# Mutating a nanobody against a CoA-binding domain-containing protein

The target is a CoA-binding domain-containing protein from Pseudomonadota.

Target sequence: MGKGNAEMVIGLRRDPGFGPVVMVGMGGILIEVQKDVVFHRAPVSESEAARMLDQLKSKQILNGVRGAPPVDRAALCRMIAAVSRFGAASGDWLQELDLNPVLAGPDGAIAVDCLLISDS

Starting nanobody: QVQLVESGGGLVQAGGSLRLSCVVSGSISRIGGMGWYRQAPGKQRELVAAIYGDSPTLYVDSVKGRFTISKDNAKKTVYLQMNSLKPEDTADYFCNLGRRRYSRENVWGQGTQVTVSS

Computed backbone of the complex, before any changes:
Amino acid sequence: MGKGNAEMVIGLRRDPGFGPVVMVGMGGILIEVQKDVVFHRAPVSESEAARMLDQLKSKQILNGVRGAPPVDRAALCRMIAAVSRFGAASGDWLQELDLNPVLAGPDGAIAVDCLLISDS
Amino acid sequence: QVQLVESGGGLVQAGGSLRLSCVVSGSISRIGGMGWYRQAPGKQRELVAAIYGDSPTLYVDSVKGRFTISKDNAKKTVYLQMNSLKPEDTADYFCNLGRRRYSRENVWGQGTQVTVSS
């Protein structure tokens, strides 16, 4: 098991007006209820991903809670940027992608599962 | 039904290369999205690479620049070319098929073991 992990969601959606949009959020099912999620037009740079993390309501979890060390923020930003490039390069067929959960800890970020949804 | 069969694993020295194959069979006309995952003993399964459609690929940091995912639609096969292998790449490797909207099917292969000795 990873130490100091923050459980997150990194996703991709297609918006009728904006096209591909990357999202990052805290916690599994609470992301939809708590709406602790940030969106940005894809693709994003790593610096733009960092600004997305700074907008999360629960961003302090990334600094470590209960004595846990901070997450590897750079690794997390690289994953967000990679997902956003994947989404921006995908055709209209890719409607949703979710990396959920993403376990972000001091040793990096891993995506445990990947949901890919298409219309065709 | 859809079936996934991985092959190509084995024992290799650090710095070496392996090519994994995932053959998709059954009632499917085209591969949409696919992911390669790995799981070392006692560790959480993790995504390694994903490919969708005809073009885009996604890699995790630990393998970027060393691994290449590709597919051959005619052969219904997805590949993972693994170069510059390291002992920490030792794991069982699995492929998983992307799913359609509202499907709860989660199709996994049996896996293929990769062991990288130092």
């Amino acid at each position: 098991m990873g130490k100091g992990n923050a459980e997150m969601v990194i996703g991709l959606r297609r918006d009728p007006g904006f096209g591909p949009v990357v999202m990052v959020g805290m916690g599994g099912i609470l992301i939809e209820v708590q709406k602790d999620v940030v969106f940005h037009r894809a693709p994003v740079s790593e610096s733009e991903a960092a600004r997305m993390l700074d907008q999360l309501k629960s961003k302090q979890i990334l600094n470590g809670v209960r004595g846990a060390p901070p997450v590897d923020r750079a690794a997390l930003c690289r994953m967000i940027a990679a997902v956003s490039r994947f989404g921006a390069a995908s055709g209209d067929w890719l409607q949703e992608l979710d990396l959920n959960p993403v376990l972000a800890g001091p040793d990096g970020a891993i995506a445990v599962d990947c949901l890919l949804i298409s219309d065709s | 039904q859809v079936q996934l069969v991985e092959s190509g694993g084995g024992l290799v020295q650090a710095g070496g290369s392996l090519r994994l194959s995932c053959v998709v069979s059954g009632s499917i006309s085209r591969i949409g999205g696919m992911g390669w995952y790995r799981q070392a003993p006692g560790k959480q399964r993790e995504l390694v690479a994903a490919i969708y459609g005809d073009s885009p690929t996604l890699y995790v940091d630990s393998v970027k620049g060393r691994f290449t995912i590709s597919k051959d639609n005619a052969k219904k096969t997805v590949y993972l070319q693994m170069n510059s292998l390291k002992p920490e790449d030792t794991a069982d490797y699995f492929c998983n098929l992307g799913r359609r909207r509202y499907s709860r099917e989660n199709v996994w292969g049996q896996g293929t073991q990769v062991t990288v000795s130092s």

All structures and outcomes here are computed predictions, not experimental measurements.

## 1. L to F at position 58

The starting nanobody is the first reference, and its CDR2 residue L58 rests against A82, V83 and F86 on a target helix. With F there, computed binding is about the same, so L stays. The ring meets the same three residues, which suggests that this hydrophobic patch accepts a larger side chain without rewarding it.

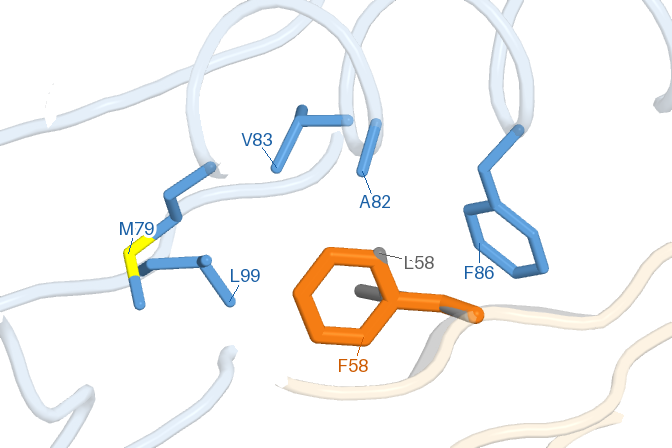
L to F at position 58, with the old side chain in gray, the new one in orange, and target residues including A82, V83 and F86 in blue. In every panel, a dashed line is a polar contact in that particular model; the text follows the consensus of the predictions, so the two can differ.

## 2. I to Y at position 51

The binder's I51, also in CDR2, only grazes target F86. Changing it to Y gives a predicted loss, and the mutation is dropped. No reliable pose emerges. This position usually points into the nanobody's core, so a bulky ring may disturb the support for CDR2.

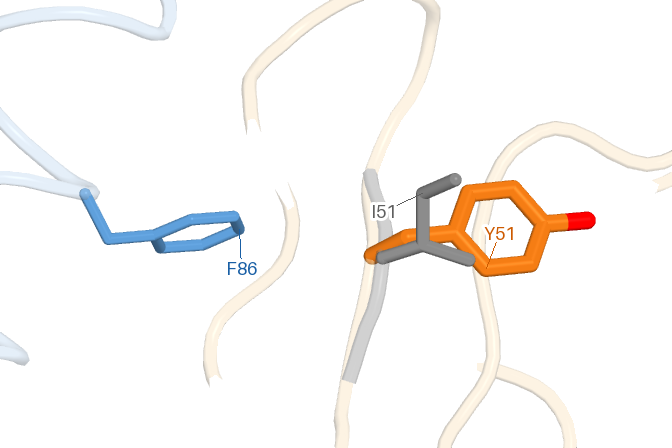
I to Y at position 51, shown with target F86.

## 3. A to P at position 50

This trial puts proline in place of CDR2 residue A50, which lightly touches target F86. Computed binding goes down sharply, and the binder cannot be placed with confidence. Proline lacks a backbone NH and restricts backbone angles, so it probably distorts the strand leading into the loop.

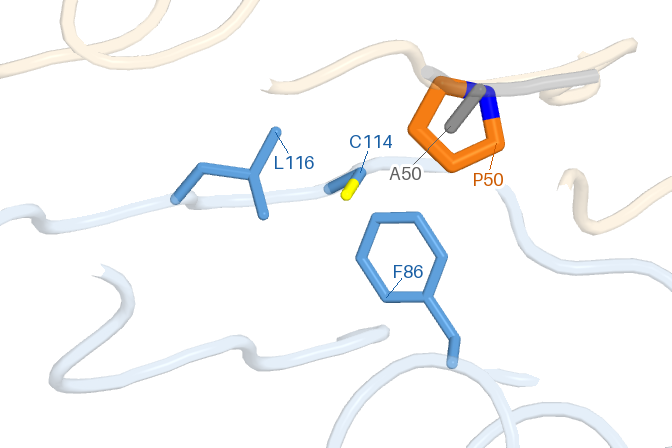
A to P at position 50, with target F86, C114 and L116.

## 4. P to W at position 56

P56 in CDR2 lies against F86, A89 and S90 of the target helix. Tryptophan here brings a large predicted loss. There is no dependable structure to inspect, but a reasonable guess is that the loop runs too close to the helix to admit an indole ring.

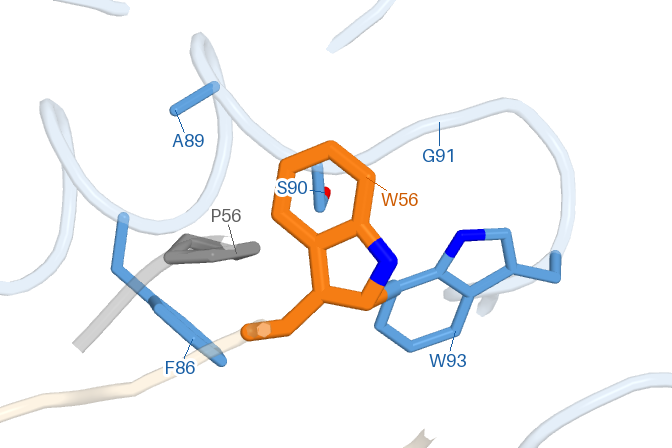
P to W at position 56, with target residues including F86, A89, S90 and W93.

## 5. L to A at position 58

Here the binder leucine that covers target A82, V83 and F86 is cut back to alanine. Predicted binding falls steeply, leaving no trustworthy pose. Since phenylalanine is tolerated, the likely requirement is enough hydrophobic bulk to reach the helix, which a methyl group cannot supply.

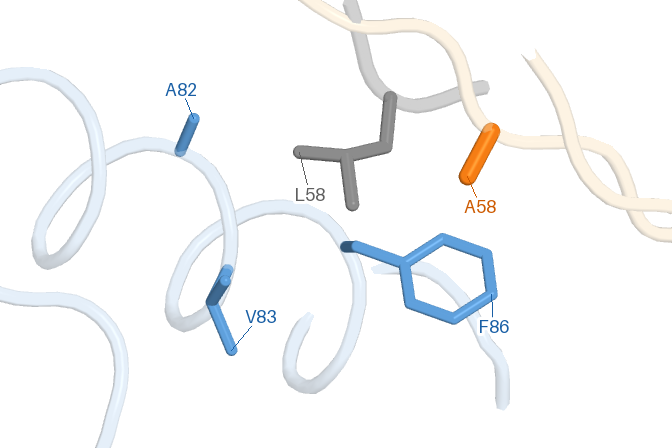
L to A at position 58, beside target A82, V83 and F86.

## 6. G to P at position 32

G32 in CDR1 has no consistent contact with the target. Replacing it with proline yields a predicted gain, and this design becomes the reference. P32 only brushes target S118, which seems too little to explain the result. Proline may instead stiffen a flexible loop in a shape that suits the target.

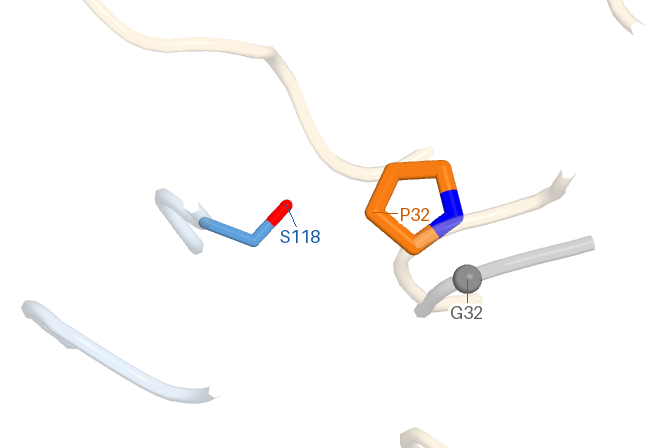
G to P at position 32, with target S118.

## 7. A to P at position 50 and N to I at position 96

Both binder residues have marginal contacts, A50 in CDR2 with target F86 and N96 in CDR3 with target C114. Together the mutations cause a large predicted loss, and no convincing complex forms. Proline at 50 was very damaging alone and could account for this, so the effect of I96 remains unknown.

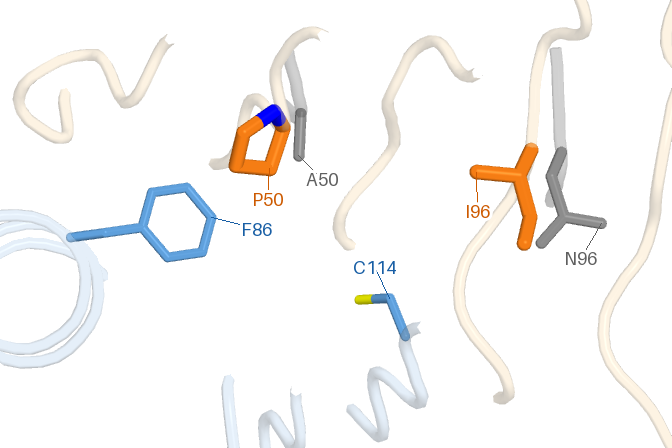
A to P at position 50 and N to I at position 96, with target F86 and C114.

## 8. R to I at position 100

CDR3 residue R100 skims target I117, S118 and S120. Isoleucine leaves computed binding essentially unchanged and is not adopted. It retains faint contact with target S118 and S120, so the arginine's charge appears to contribute little at this edge of the interface.

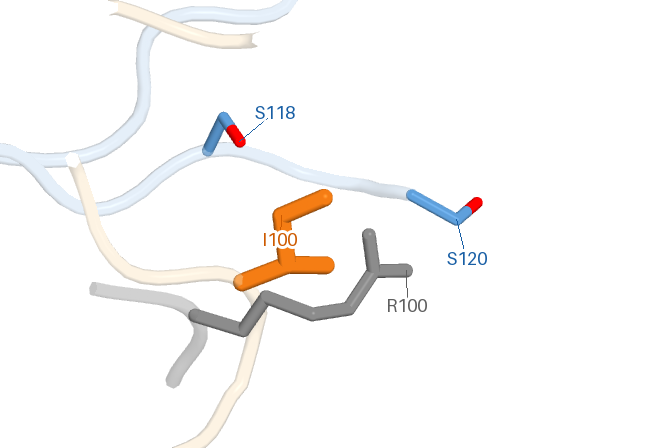
R to I at position 100, near target S118 and S120.

## 9. D to N at position 54 and P to A at position 56

In CDR2, D54 has no lasting target contact, while P56 sits against target F86, A89 and S90. Computed binding goes up, and both mutations enter the reference.

A56 keeps the same three partners, and N54 still has none, so the contacts offer no clear explanation. Removing a negative charge might help, as might freeing the backbone while keeping position 56 small. The trial cannot separate the two.

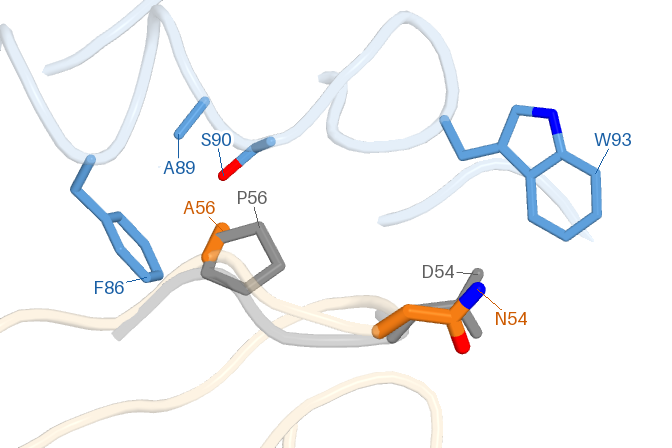
D to N at position 54 and P to A at position 56, with target F86, A89, S90 and W93.

## 10. T to A at position 57

The binder's T57, in CDR2, makes glancing contact with target F86. The change to alanine is a predicted loss, so threonine stays. A57 touches that ring just as lightly, but binder Y52 loses a hydrogen bond to the backbone of target L94. The β-branched threonine may help hold CDR2 in the shape that positions Y52.

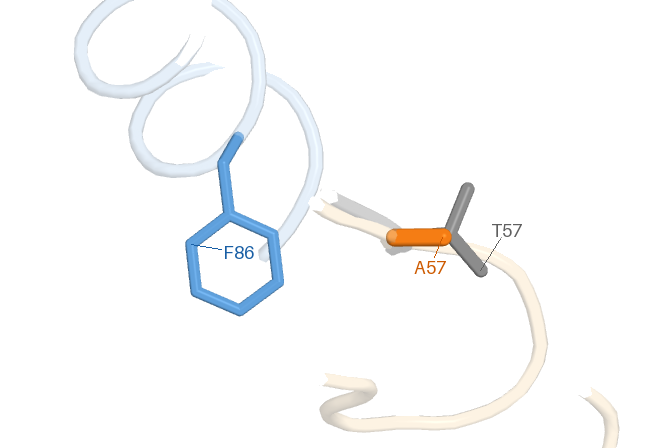
T to A at position 57, next to target F86.

## 11. Y to F at position 52 and N to D at position 106

Y52 in CDR2 nestles among target F86, S90, W93, L94 and S118, and hydrogen-bonds to the backbones of W93 and L94. N106 in CDR3 has no regular partner on the target. With both changed, computed binding drops a long way.

F52 contacts target F86, S90, L94 and L116 without either hydrogen bond, and D106 remains unengaged. Binder R30 and N54 gain hydrogen bonds to the target backbone at S120 and S90, respectively, while binder R100 loses its packing against S120. The missing hydroxyl is the natural suspect, although the new charge at 106 cannot be excluded.

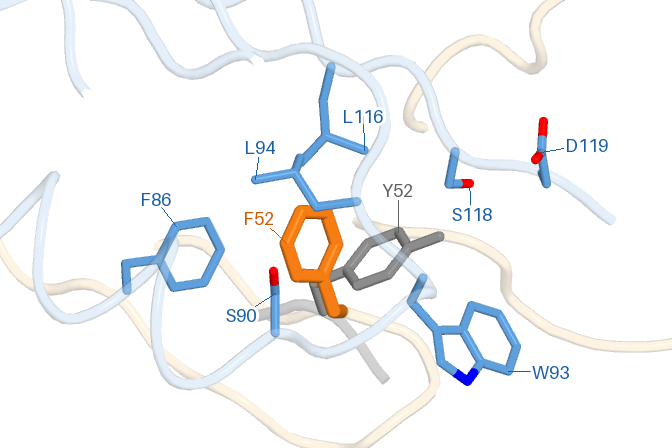
Y to F at position 52, among target residues including F86, S90, W93, L94 and L116.

## 12. G to I at position 33

CDR1 residue G33 is only just in contact with target L116. Isoleucine produces a predicted gain and is carried into the reference.

I33 now presses against that leucine, as do binder P32 and Y52. Y52 also gains a hydrogen bond to target D119, while giving up the one to W93 and its packing with S118. Binder R100 loosens from target S120. The likeliest benefit is a hydrophobic cluster around target L116, which glycine had no side chain to cover.

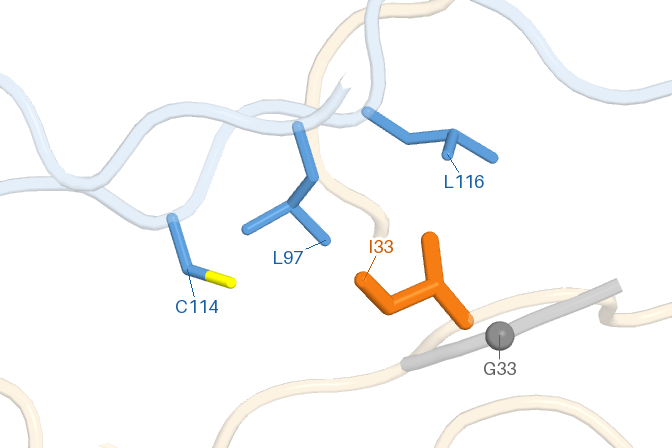
G to I at position 33, with target L97, C114 and L116.

## 13. R to K at position 100

In the current reference, binder R100 lightly touches target L116 and I117. Lysine makes no real difference to predicted binding, and the reference stands. K100 forms a backbone-to-backbone hydrogen bond with target L116 and leans on I117. These contacts bring no evident advantage, in keeping with a position that also tolerates isoleucine.

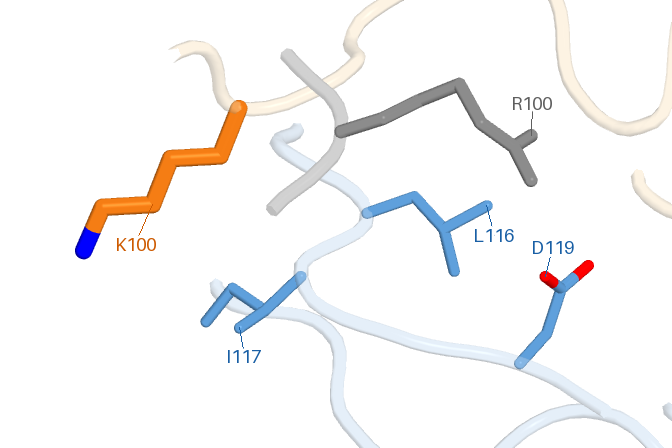
R to K at position 100, alongside target L116, I117 and D119.

## 14. G to S at position 98 and R to K at position 99

Within CDR3, G98 grazes target C114, and R99 grazes target L115 and L116. Computed binding goes down with this pair, and neither is kept.

S98 hydrogen-bonds to the backbone of target L116, a residue K99 only brushes. However, binder P32 and Y52 lose their packing with L116, and Y52 loses its bond to target L94. A side chain at 98 may pry these contacts apart, though the lysine could share the blame.

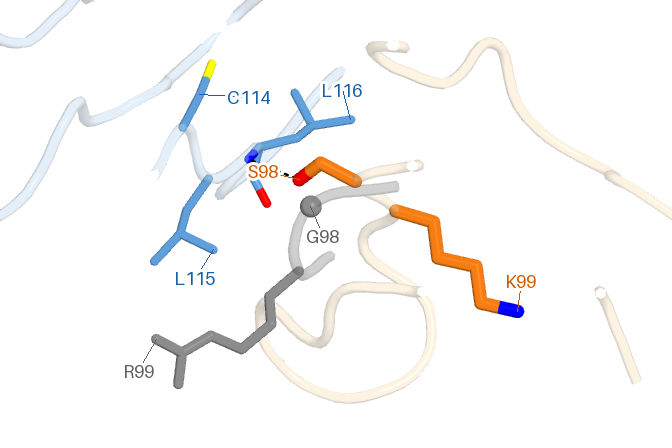
G to S at position 98 and R to K at position 99, with target C114, L115 and L116.

## 15. R to F at position 101

R101 in CDR3 lies along target I117. A large predicted loss follows when it becomes phenylalanine. The ring hardly reaches I117 and the pose shifts, costing binder P32 its packing with target L116 and binder Y52 its bond to target L94.

A flexible, positive side chain probably suits this spot better than a rigid ring. In the starting design R101 forms salt bridges with target E96 and D119, although these are not evident in the reference.

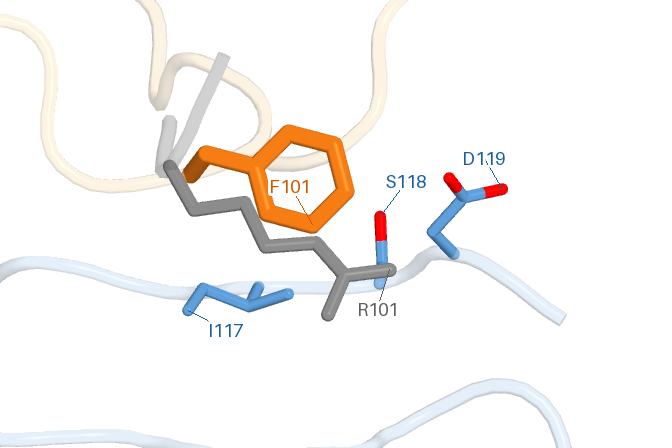
R to F at position 101, with target I117, S118 and D119.

## 16. L to P at position 58

Proline now replaces the CDR2 leucine facing target A82, V83 and F86. Computed binding is far lower, and the placement of the binder becomes uncertain. Like alanine, proline probably leaves the hydrophobic patch poorly covered, and it may also bend the binder's strand.

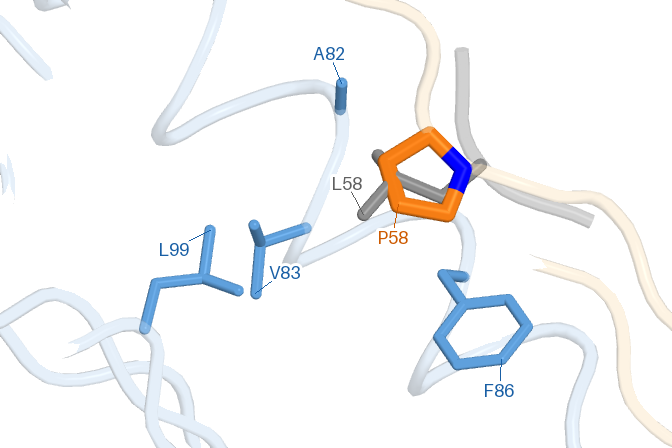
L to P at position 58, with target A82, V83, F86 and L99.

## 17. Y to F at position 52 and T to P at position 57

Binder Y52 now contacts target F86, S90, L94, L116 and D119, with hydrogen bonds to the L94 backbone and to D119. Binder T57 just reaches target F86. The two CDR2 mutations send computed binding sharply down.

F52 stays in much the same site without the hydrogen bonds, and P57 still skims F86. Binder A56 loses its packing with target F86 and A89, as does binder L47 with target C114. New contacts from binder R30 to target W93 and binder I33 to target F86 do not compensate. Both designs with F52 fare badly, which points toward the hydroxyl, but proline could itself be displacing CDR2.

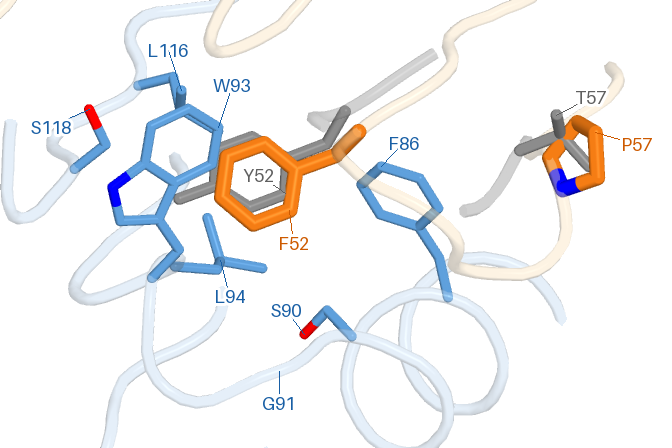
Y to F at position 52 and T to P at position 57, with target residues including F86, W93, L94 and L116.

## 18. R to L at position 99

CDR3 residue R99 has only slight contact with target L115 and L116. Predicted binding holds about level with leucine, so arginine is retained. The new side chain settles against target L116, while binder R101 loses its packing with target I117. One contact may simply offset the other.

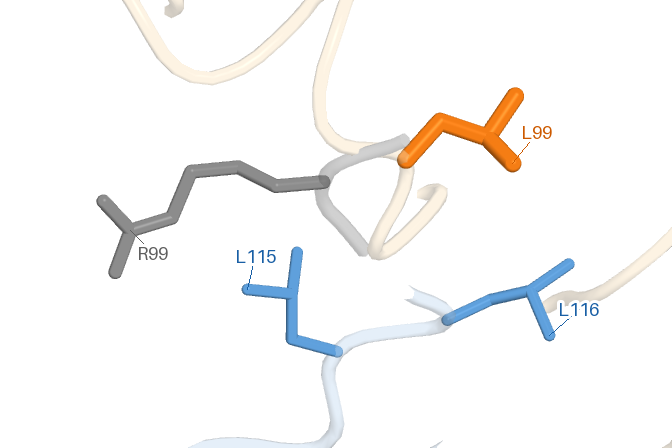
R to L at position 99, beside target L115 and L116.

## 19. G to I at position 98

Binder G98, which scarcely touches target C114, is changed on its own to isoleucine. The result is a large predicted loss, and glycine stays.

I98 contacts target C114, L115 and L116, and binder R101 gains a backbone-to-backbone hydrogen bond with L116. Yet binder P32, Y37 and L47 lose their packing with target L116, D113 and C114, respectively. As in the trial with serine, added bulk seems to make local contacts by pushing the target strand away from established partners.

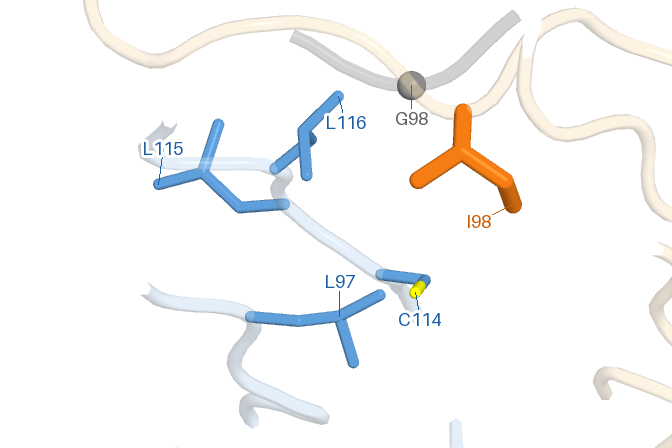
G to I at position 98, with target L97, C114, L115 and L116.

## The best design and what the target wants

The best design comes from trial 12 and carries G to P at position 32, G to I at position 33, D to N at position 54 and P to A at position 56. It shows a large predicted gain over the start, with a confidently modelled interface.

Final nanobody: QVQLVESGGGLVQAGGSLRLSCVVSGSISRIPIMGWYRQAPGKQRELVAAIYGNSATLYVDSVKGRFTISKDNAKKTVYLQMNSLKPEDTADYFCNLGRRRYSRENVWGQGTQVTVSS

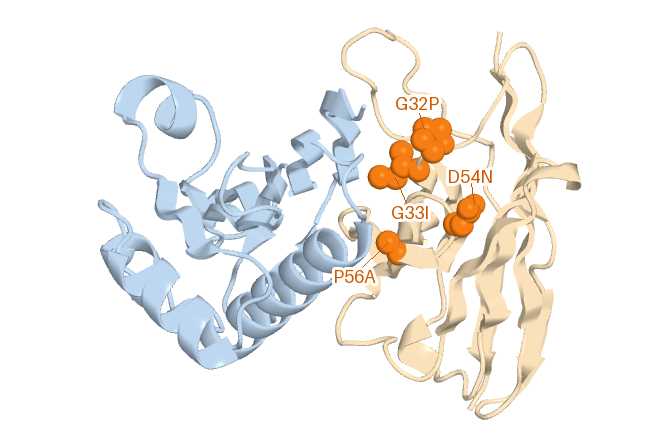
The whole final complex, with the target in pale blue, the binder in pale orange and the side chains that differ from the start as orange spheres.

On the target helix around F86, the predictions favor a sizeable hydrophobic residue, L or F, at binder position 58 and a small one at 56. At 52 they favor tyrosine, whose hydroxyl can bond to target L94 and D119, although that position is never changed alone. Around target L116, they favor proline at binder position 32 and hydrophobic isoleucine at 33, with arginine kept at 101 beside target I117.

The binder's framework, untested here, supplies the rest of the modelled interface. Y37 and L47 hydrogen-bond to the target backbone at C114 and A111, Q44 and E46 lie against target I110, and D61 forms a salt bridge with target R78.

Binder positions 99 and 100 tolerate the single mutations tried. The predictions favor keeping I51, T57 and G98, and avoiding proline at 50 or 58, alanine at 58, and aromatic rings at 51, 56 or 101. Above all, they disfavor new contacts made at the expense of the existing packing around target F86 and L116.